A binder for this site must solve two chemical problems on one surface: pairing with a cluster of charged side chains and covering nonpolar groups scattered across helices and loops. The target is a tRNA-uridine aminocarboxypropyltransferase from Oceanospirillales, possibly a single domain of it.

Target sequence: MSSEFVQKRRHCEQCRRPLSVCLCPYIHVFSSPVELIIWQDPTEARHPLSTAPLLHKSIAGSRLLVADCLQPQDIFAAGEQSTTALLYPFTHKPALAENARIHIRQLLILDGTWRKVRRLLHLNPWLNDLPHIVLTPQQPSGYAIRASQQCGGLSTIEAGVSALQWLDPSQDYQPVLRVLNRMVEVQQGFGHKG

The starting design, an 83-residue minibinder: NNYSKIEKEEEFTYKGYKVKAVLFSDGGVDISIYKPKEEYDWVAVGRIDVDFETKEIEGATFFNPDIEELSEEIIEKALELLK

A model of the two together, with the target as the first chain:
């Protein structure tokens, strides 16, 4: 009679979450001709429900930056800033025209609530000079109930998928959201009797 | 580079949930809601972001309606403790 391995209460070697809530098997890495850069507010990085790390792991070669302040040279190689679009709904200038999207090689996403994103813009005023993308959601978010909807009501992973889809219509990015669906299923399993 | 400074933190239990509330120097309040998974483990099941002065909800994530129904009570208690 061979002995059984005791594998309970182990954590995933890659994500460090308990195996019962590990999302790694649901992450499928996609390549994109548009480089994805996620700039996460430091207070948002502390939050256990952030979807920015899931988006980062899903897009090959993407970067996840956590900082209050960055200069363009901290982010961009020479020439990259001029082909970067920011996903943010500025109201004082026109959004990137559809016919200009072919010139964009980098997508920059700011991760946080409206307050945290406005703080990043305040601390880093050069962000206001970037071309920007505004997306209008076509369906409700699949990520839980939201009480206030200032960023279109999308989680960061949903917003990133929508922006990448708009910038690169040659691919279907929807499968990236598979990991989000699994995360929701796992979290809802803890909603039984309080 | 100092705008994310924590001004005050409070933690409490409410109807079986553990709640952590953090007030930041810019007036933002991050509320995190946890439920026990196993004897000593807690798992996040919701978040609420509010403005301390105006009490407006700036963002919320709930994984079931039970937490959403309690959200006003959780916010009230969190903001009172952070005063």
């Amino acid at each position: 009679m061979s002995s059984e391995f005791v594998q309970k209460r182990r954590h995933c070697e890659q994500c460090r979450r308990p195996l019962s809530v590990c999302l790694c098997p649901y992450i499928h890495v996609f390549s994109s001709p548009v480089e994805l850069i996620i700039w996460q507010d430091p207070t948002e990085a502390r939050h256990p429900l952030s979807t920015a790390p899931l988006l980062h792991k899903s897009i090959a070669g993407s970067r996840l930056l956590v900082a209050d302040c960055l200069q363009p040279q901290d982010i961009f190689a020479a020439g990259e800033q001029s082909t970067t679009a920011l996903l943010y709904p500025f109201t004082h200038k026109p959004a990137l025209a559809e016919n200009a999207r072919i010139h964009i090689r980098q997508l920059l996403i700011l991760d946080g609530t409206w307050r945290k994103v406005r703080r990043l813009l305040h601390l880093n005023p050069w962000l206001n000079d970037l071309p920007h993308i505004v997306l209008t959601p076509q369906q409700p978010s699949g990520y839980a109930i939201r009480a206030s909807q200032q960023c279109g009501g999308l989680s960061t992973i949903e917003a990133g998928v929508s922006a990448l889809q708009w910038l690169d219509p040659s691919q279907d990015y929807q499968p990236v959201l598979r990991v989000l669906n699994r995360m929701v299923e796992v979290q809802q399993g803890f909603g039984h009797k309080g | 580079n100092n705008y994310s400074k924590i001004e005050k933190e409070e933690e409490f239990t409410y109807k079986g949930y553990k709640v952590k509330a953090v007030l930041f120097s810019d007036g933002g309040v991050d509320i995190s809601i946890y439920k026990p998974k196993e004897e000593y483990d807690w798992v996040a099941v919701g978040r609420i972001d509010v403005d301390f002065e105006t009490k407006e909800i700036e963002g919320a994530t709930f994984f079931n309606p039970d937490i959403e129904e309690l959200s006003e009570e959780i916010i009230e208690k969190a903001l009172e403790l952070l005063k």

Every structure described here, and every gain, loss or tie, is computed rather than measured.

The first candidate carries D26E, in a binder loop where Asp26 forms a salt bridge and a backbone hydrogen bond with target Arg115. It ranks about level with the start and is not kept. Glu26 retains the hydrogen bond but gives up the salt bridge and lies against target Arg119. Contacts gained elsewhere may offset the loss.

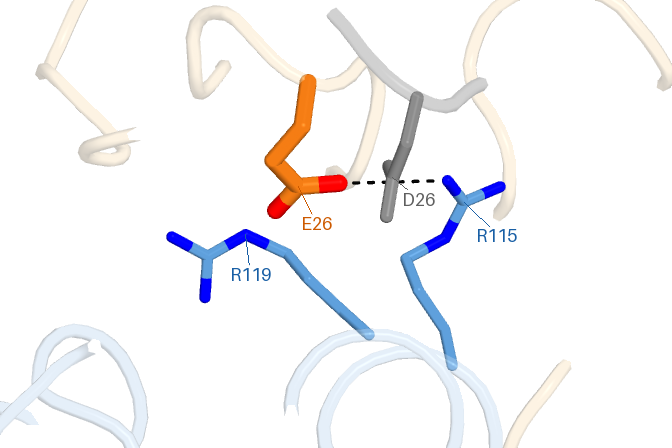
D26E beside target Arg115 and Arg119, with the old side chain in gray, the new one in orange and target residues in blue. Here and below, any dashes link polar atoms that lie close in one sampled model; the description keeps to bonds found in a majority of the models.

S4M replaces a loop serine that hydrogen bonds to target Asp68 and Arg119. The candidate is predicted to bind better and becomes the running best. Met4 rests against target Thr43 and Arg119, suggesting that a longer nonpolar side chain is worth more here than serine's hydrogen bonds.

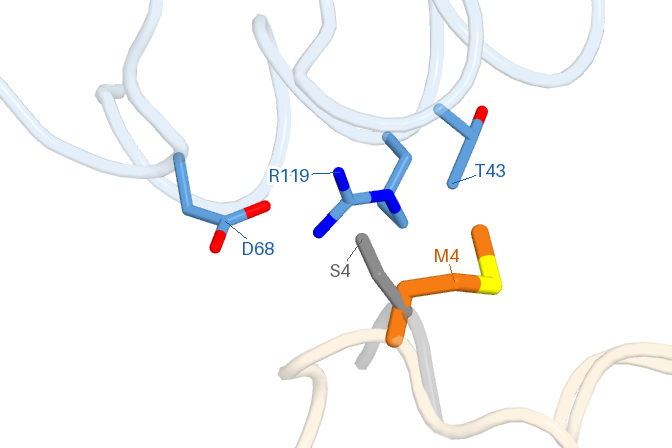
S4M with target Thr43, Asp68 and Arg119.

F63W enlarges a loop residue lodged among target Leu49, Ala144, Val184, Gln187 and Gln188. The modelled interaction gets weaker, so Phe63 stays. Tryptophan reaches target Met183 but loses Ala144 and Gln188, probably because the larger ring fits this recess less well.

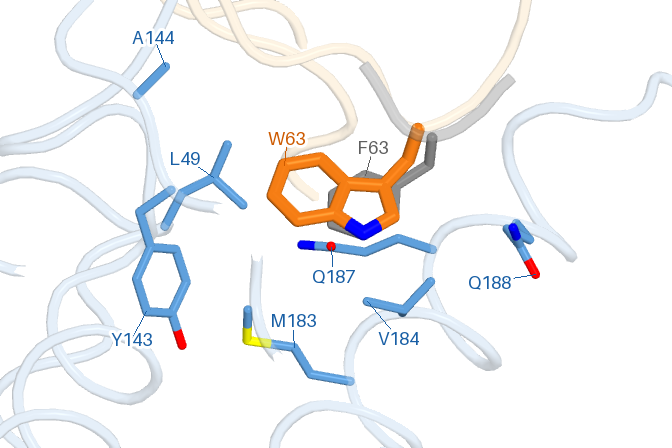
F63W among target Leu49, Tyr143, Ala144, Met183, Val184, Gln187 and Gln188.

Y34V and P65W come together. Binder Tyr34, on strand 3, lies against target Pro48, while Pro65, in the binder's helix, has no stable target contact. The pair scores far below the running best and is dropped. Neither new residue holds a contact, the binder shifts, and its Met4 and Phe63 lose target Thr43 and Gln188, respectively. Either mutation, or both, could be responsible.

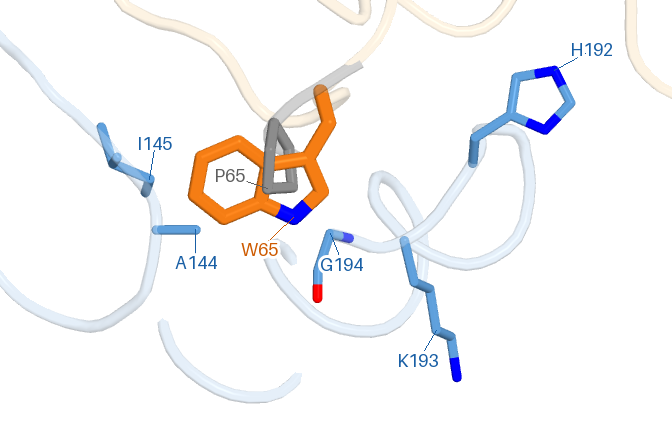
P65W with target Ala144, Ile145, His192, Lys193 and Gly194.

Another candidate combines S32Y and T61W. On the binder's strand 3, Ser32 grazes target His47 and Pro48, and on strand 5, Thr61 contacts target Ala144. The predicted effect is negative, and neither is retained. Tyr32 presses more fully on the same partners and Trp61 adds target Tyr143 and Cys151. However, binder Asp30 now sits near the like-charged target Glu44, and packing against target Arg115 and Gln188 is reduced. The added bulk may unsettle the surrounding interface.

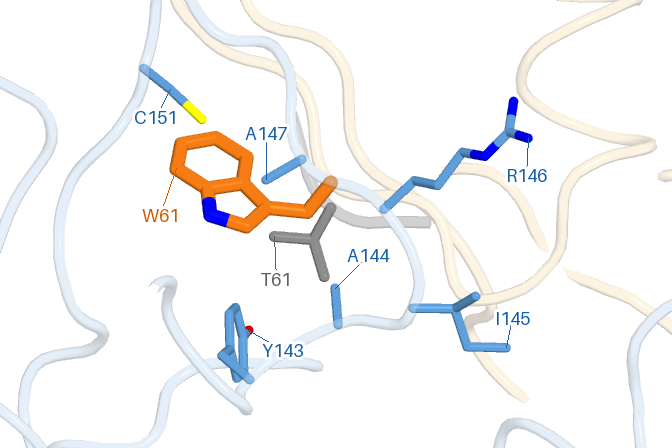
T61W with target Tyr143 through Ala147 and Cys151.

E58K reverses the charge of a strand 5 residue that lies along target Arg115 and forms a salt bridge with it. This candidate ranks far worse and is discarded. Lys58 contacts target Trp114 instead, and Arg115 pairs with binder Asp30 and Asp49 while losing its backbone hydrogen bond with Asp26. A positive charge probably disrupts the acidic arrangement around this arginine.

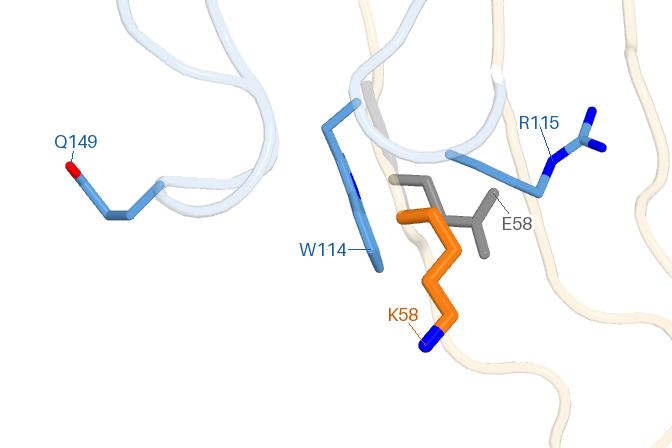
E58K near target Trp114, Arg115 and Gln149.

D49S shortens a strand 4 residue that rests on target Thr113. Predicted binding is much worse, so Asp49 remains. Serine only brushes Thr113, and binder Phe63 loses target Gln188. Both poorer packing and the removal of a negative charge near target Lys116 may contribute.

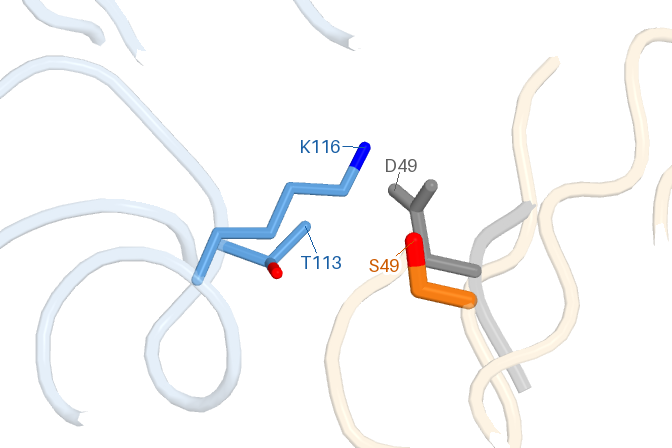
D49S with target Thr113 and Lys116.

K35V, on strand 3, and N64L, in a loop, alter two binder residues that lack stable target contacts in the running best. The modelled interaction gets stronger, and both are carried forward. Val35 meets target Phe190, and Leu64 lies against target Gln188 and Gly191. Added nonpolar contact is a plausible cause, although the share of each mutation is unknown.

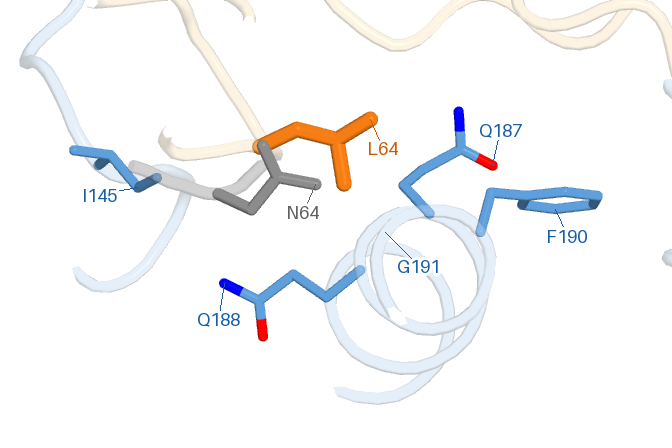
N64L with target Ile145, Gln187, Gln188, Phe190 and Gly191.

Y34Q and D49T change the binder residues that touch target Pro48 and Thr113, respectively. The candidate scores below the running best and is set aside. Gln34 holds no target contact, Thr49 still meets Thr113, and binder Asp26 loses its salt bridge to target Arg115. Weaker electrostatic attraction may matter, but the two mutations cannot be separated here.

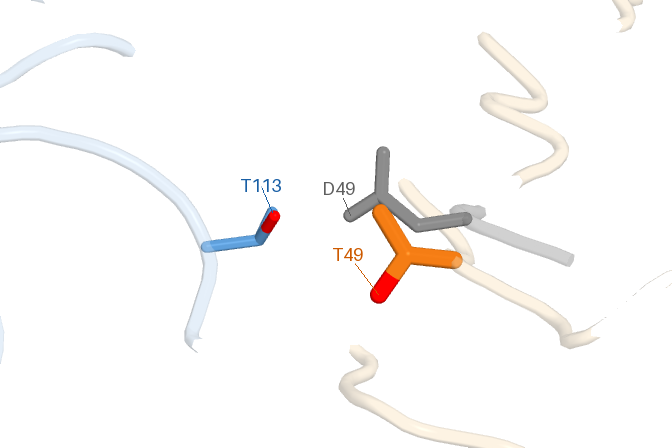
D49T beside target Thr113.

V43L lengthens a strand 4 side chain that touches target Phe190. The predicted effect is neutral, and valine stays. Leucine keeps Phe190 and also reaches target Gln187, so the smaller residue apparently supplies the useful contact already.

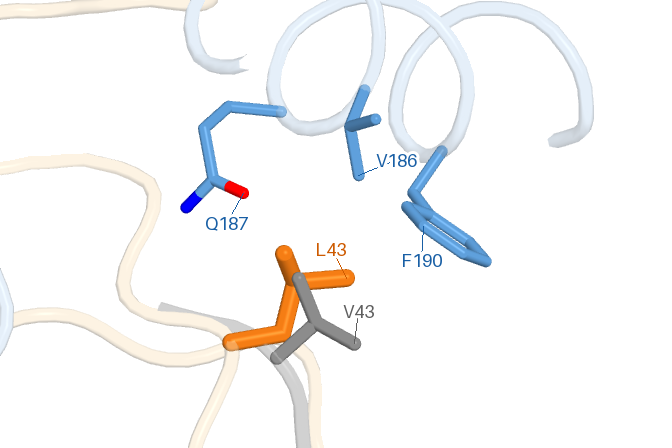
V43L with target Val186, Gln187 and Phe190.

K37I replaces a strand 3 lysine that also leans on target Phe190. It ranks better and becomes the running best. Ile37 spans target Pro18 and Phe190, while binder Asp41 gains a hydrogen bond to target His11 and binder Ala60 meets target Ala147. A branched, uncharged side chain probably suits the two nonpolar rings better than lysine does.

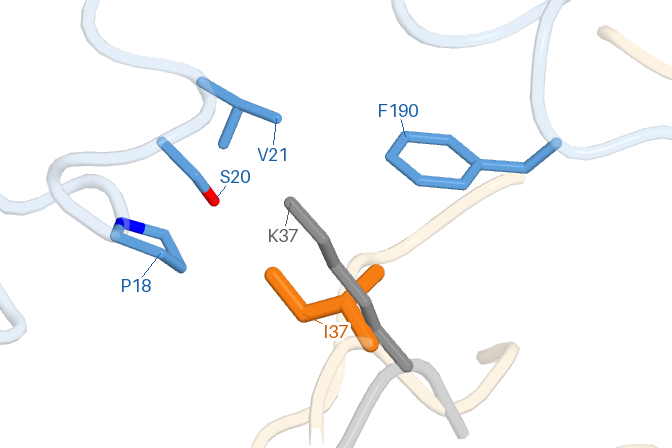
K37I with target Pro18, Ser20, Val21 and Phe190.

P36Q alters the neighbouring binder residue, which has no lasting contact with the target. The ranking is essentially unchanged, and the mutation is not adopted. Gln36 likewise makes no stable contact. Gains elsewhere, including a salt bridge from binder Glu68 to target Arg146, may balance reduced packing on target Phe190 and Ala147.

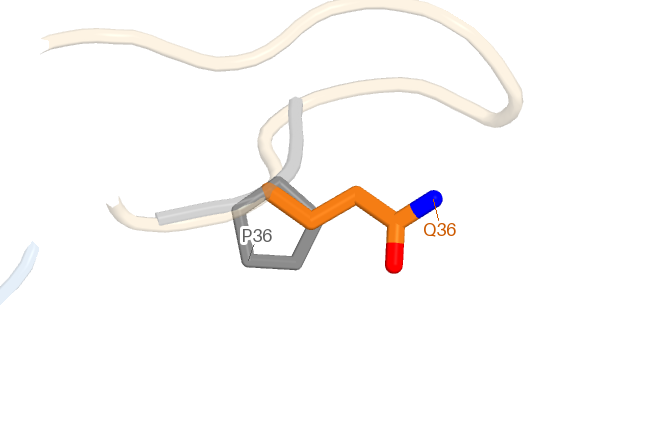
P36Q, with no target residue close enough to be drawn.

F62Y adds a hydroxyl to a strand 5 residue whose backbone hydrogen bonds to that of target Ile145. The candidate is predicted to bind about equally well, and Phe62 is retained. Tyr62 loses that bond and only skims target Ala144 and Arg146. The contacts do not explain why this costs so little.

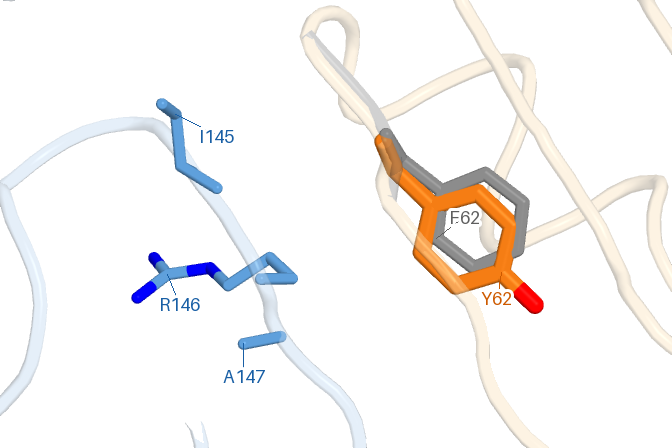
F62Y near target Ile145, Arg146 and Ala147.

E38T changes a loop glutamate in marginal contact with target Ser20. It scores on a par with the running best, which stands. Thr38 has no stable partner, consistent with a peripheral position. Binder Ile37 gains target Val21, while binder Asp41 and Val45 lose target His11 and Phe190.

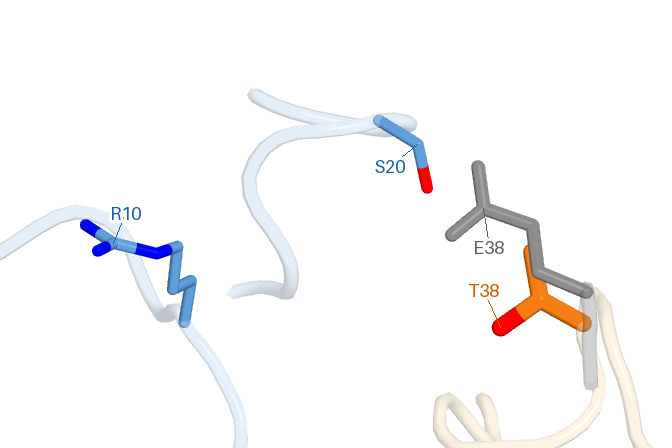
E38T with target Arg10 and Ser20.

Y34M removes the binder ring that lies against target Pro48. The modelled interaction is about as strong as before, and tyrosine stays. Met34 holds no target contact, so the ring's contact with Pro48 appears dispensable. Its loss alone is therefore unlikely to explain the two earlier double mutants involving this position.

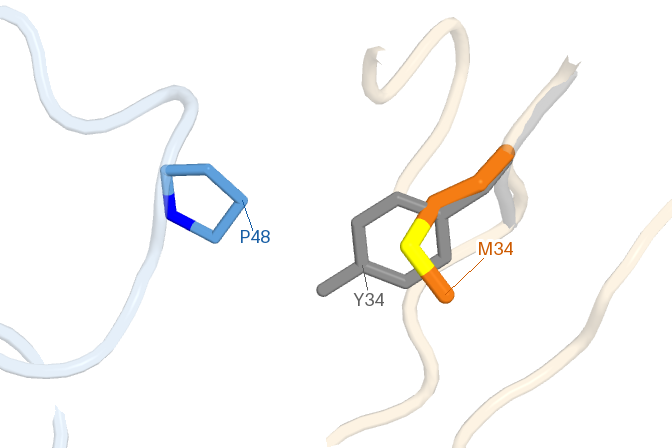
Y34M beside target Pro48.

The best design overall carries S4M, K35V, K37I and N64L. It ranks far better than the start, and its interface is predicted with confidence.

Final sequence: NNYMKIEKEEEFTYKGYKVKAVLFSDGGVDISIYVPIEEYDWVAVGRIDVDFETKEIEGATFFLPDIEELSEEIIEKALELLK

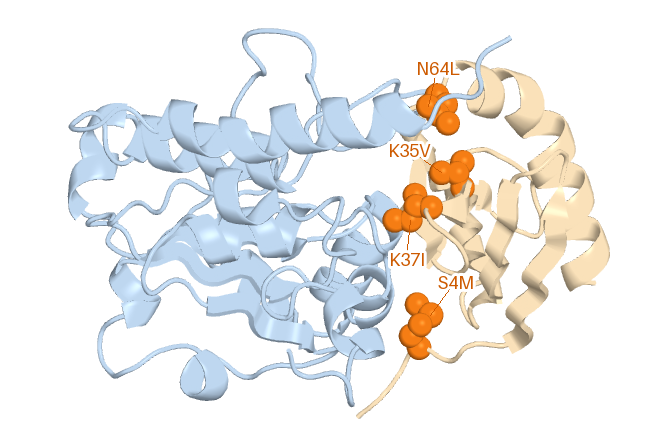
The final complex, with the target in pale blue, the binder in pale orange and side chains that differ from the start as orange spheres.

Against this target, the predictions favor a binder that combines an acidic patch with well-fitted nonpolar side chains. Binder Asp26, Asp51 and Glu58 surround target Arg115, binder Asp30 pairs with target Lys116, and binder Asp49 rests on target Thr113. Phenylalanine at binder position 63 suits the recess around target Leu49 and Val184, and methionine at position 4 covers target Thr43 and Arg119. Aliphatic residues at binder positions 35, 37, 43 and 45 gather around target Phe190, with leucine at position 64 against target Gln188, although 35 and 64 are supported only as a pair. Binder positions 26, 34, 36, 38, 43 and 62 each tolerate the single mutation tried, without benefit. The predictions argue against lysine at 58, serine at 49 and tryptophan at 63, and against the combinations Y34V with P65W, S32Y with T61W, and Y34Q with D49T.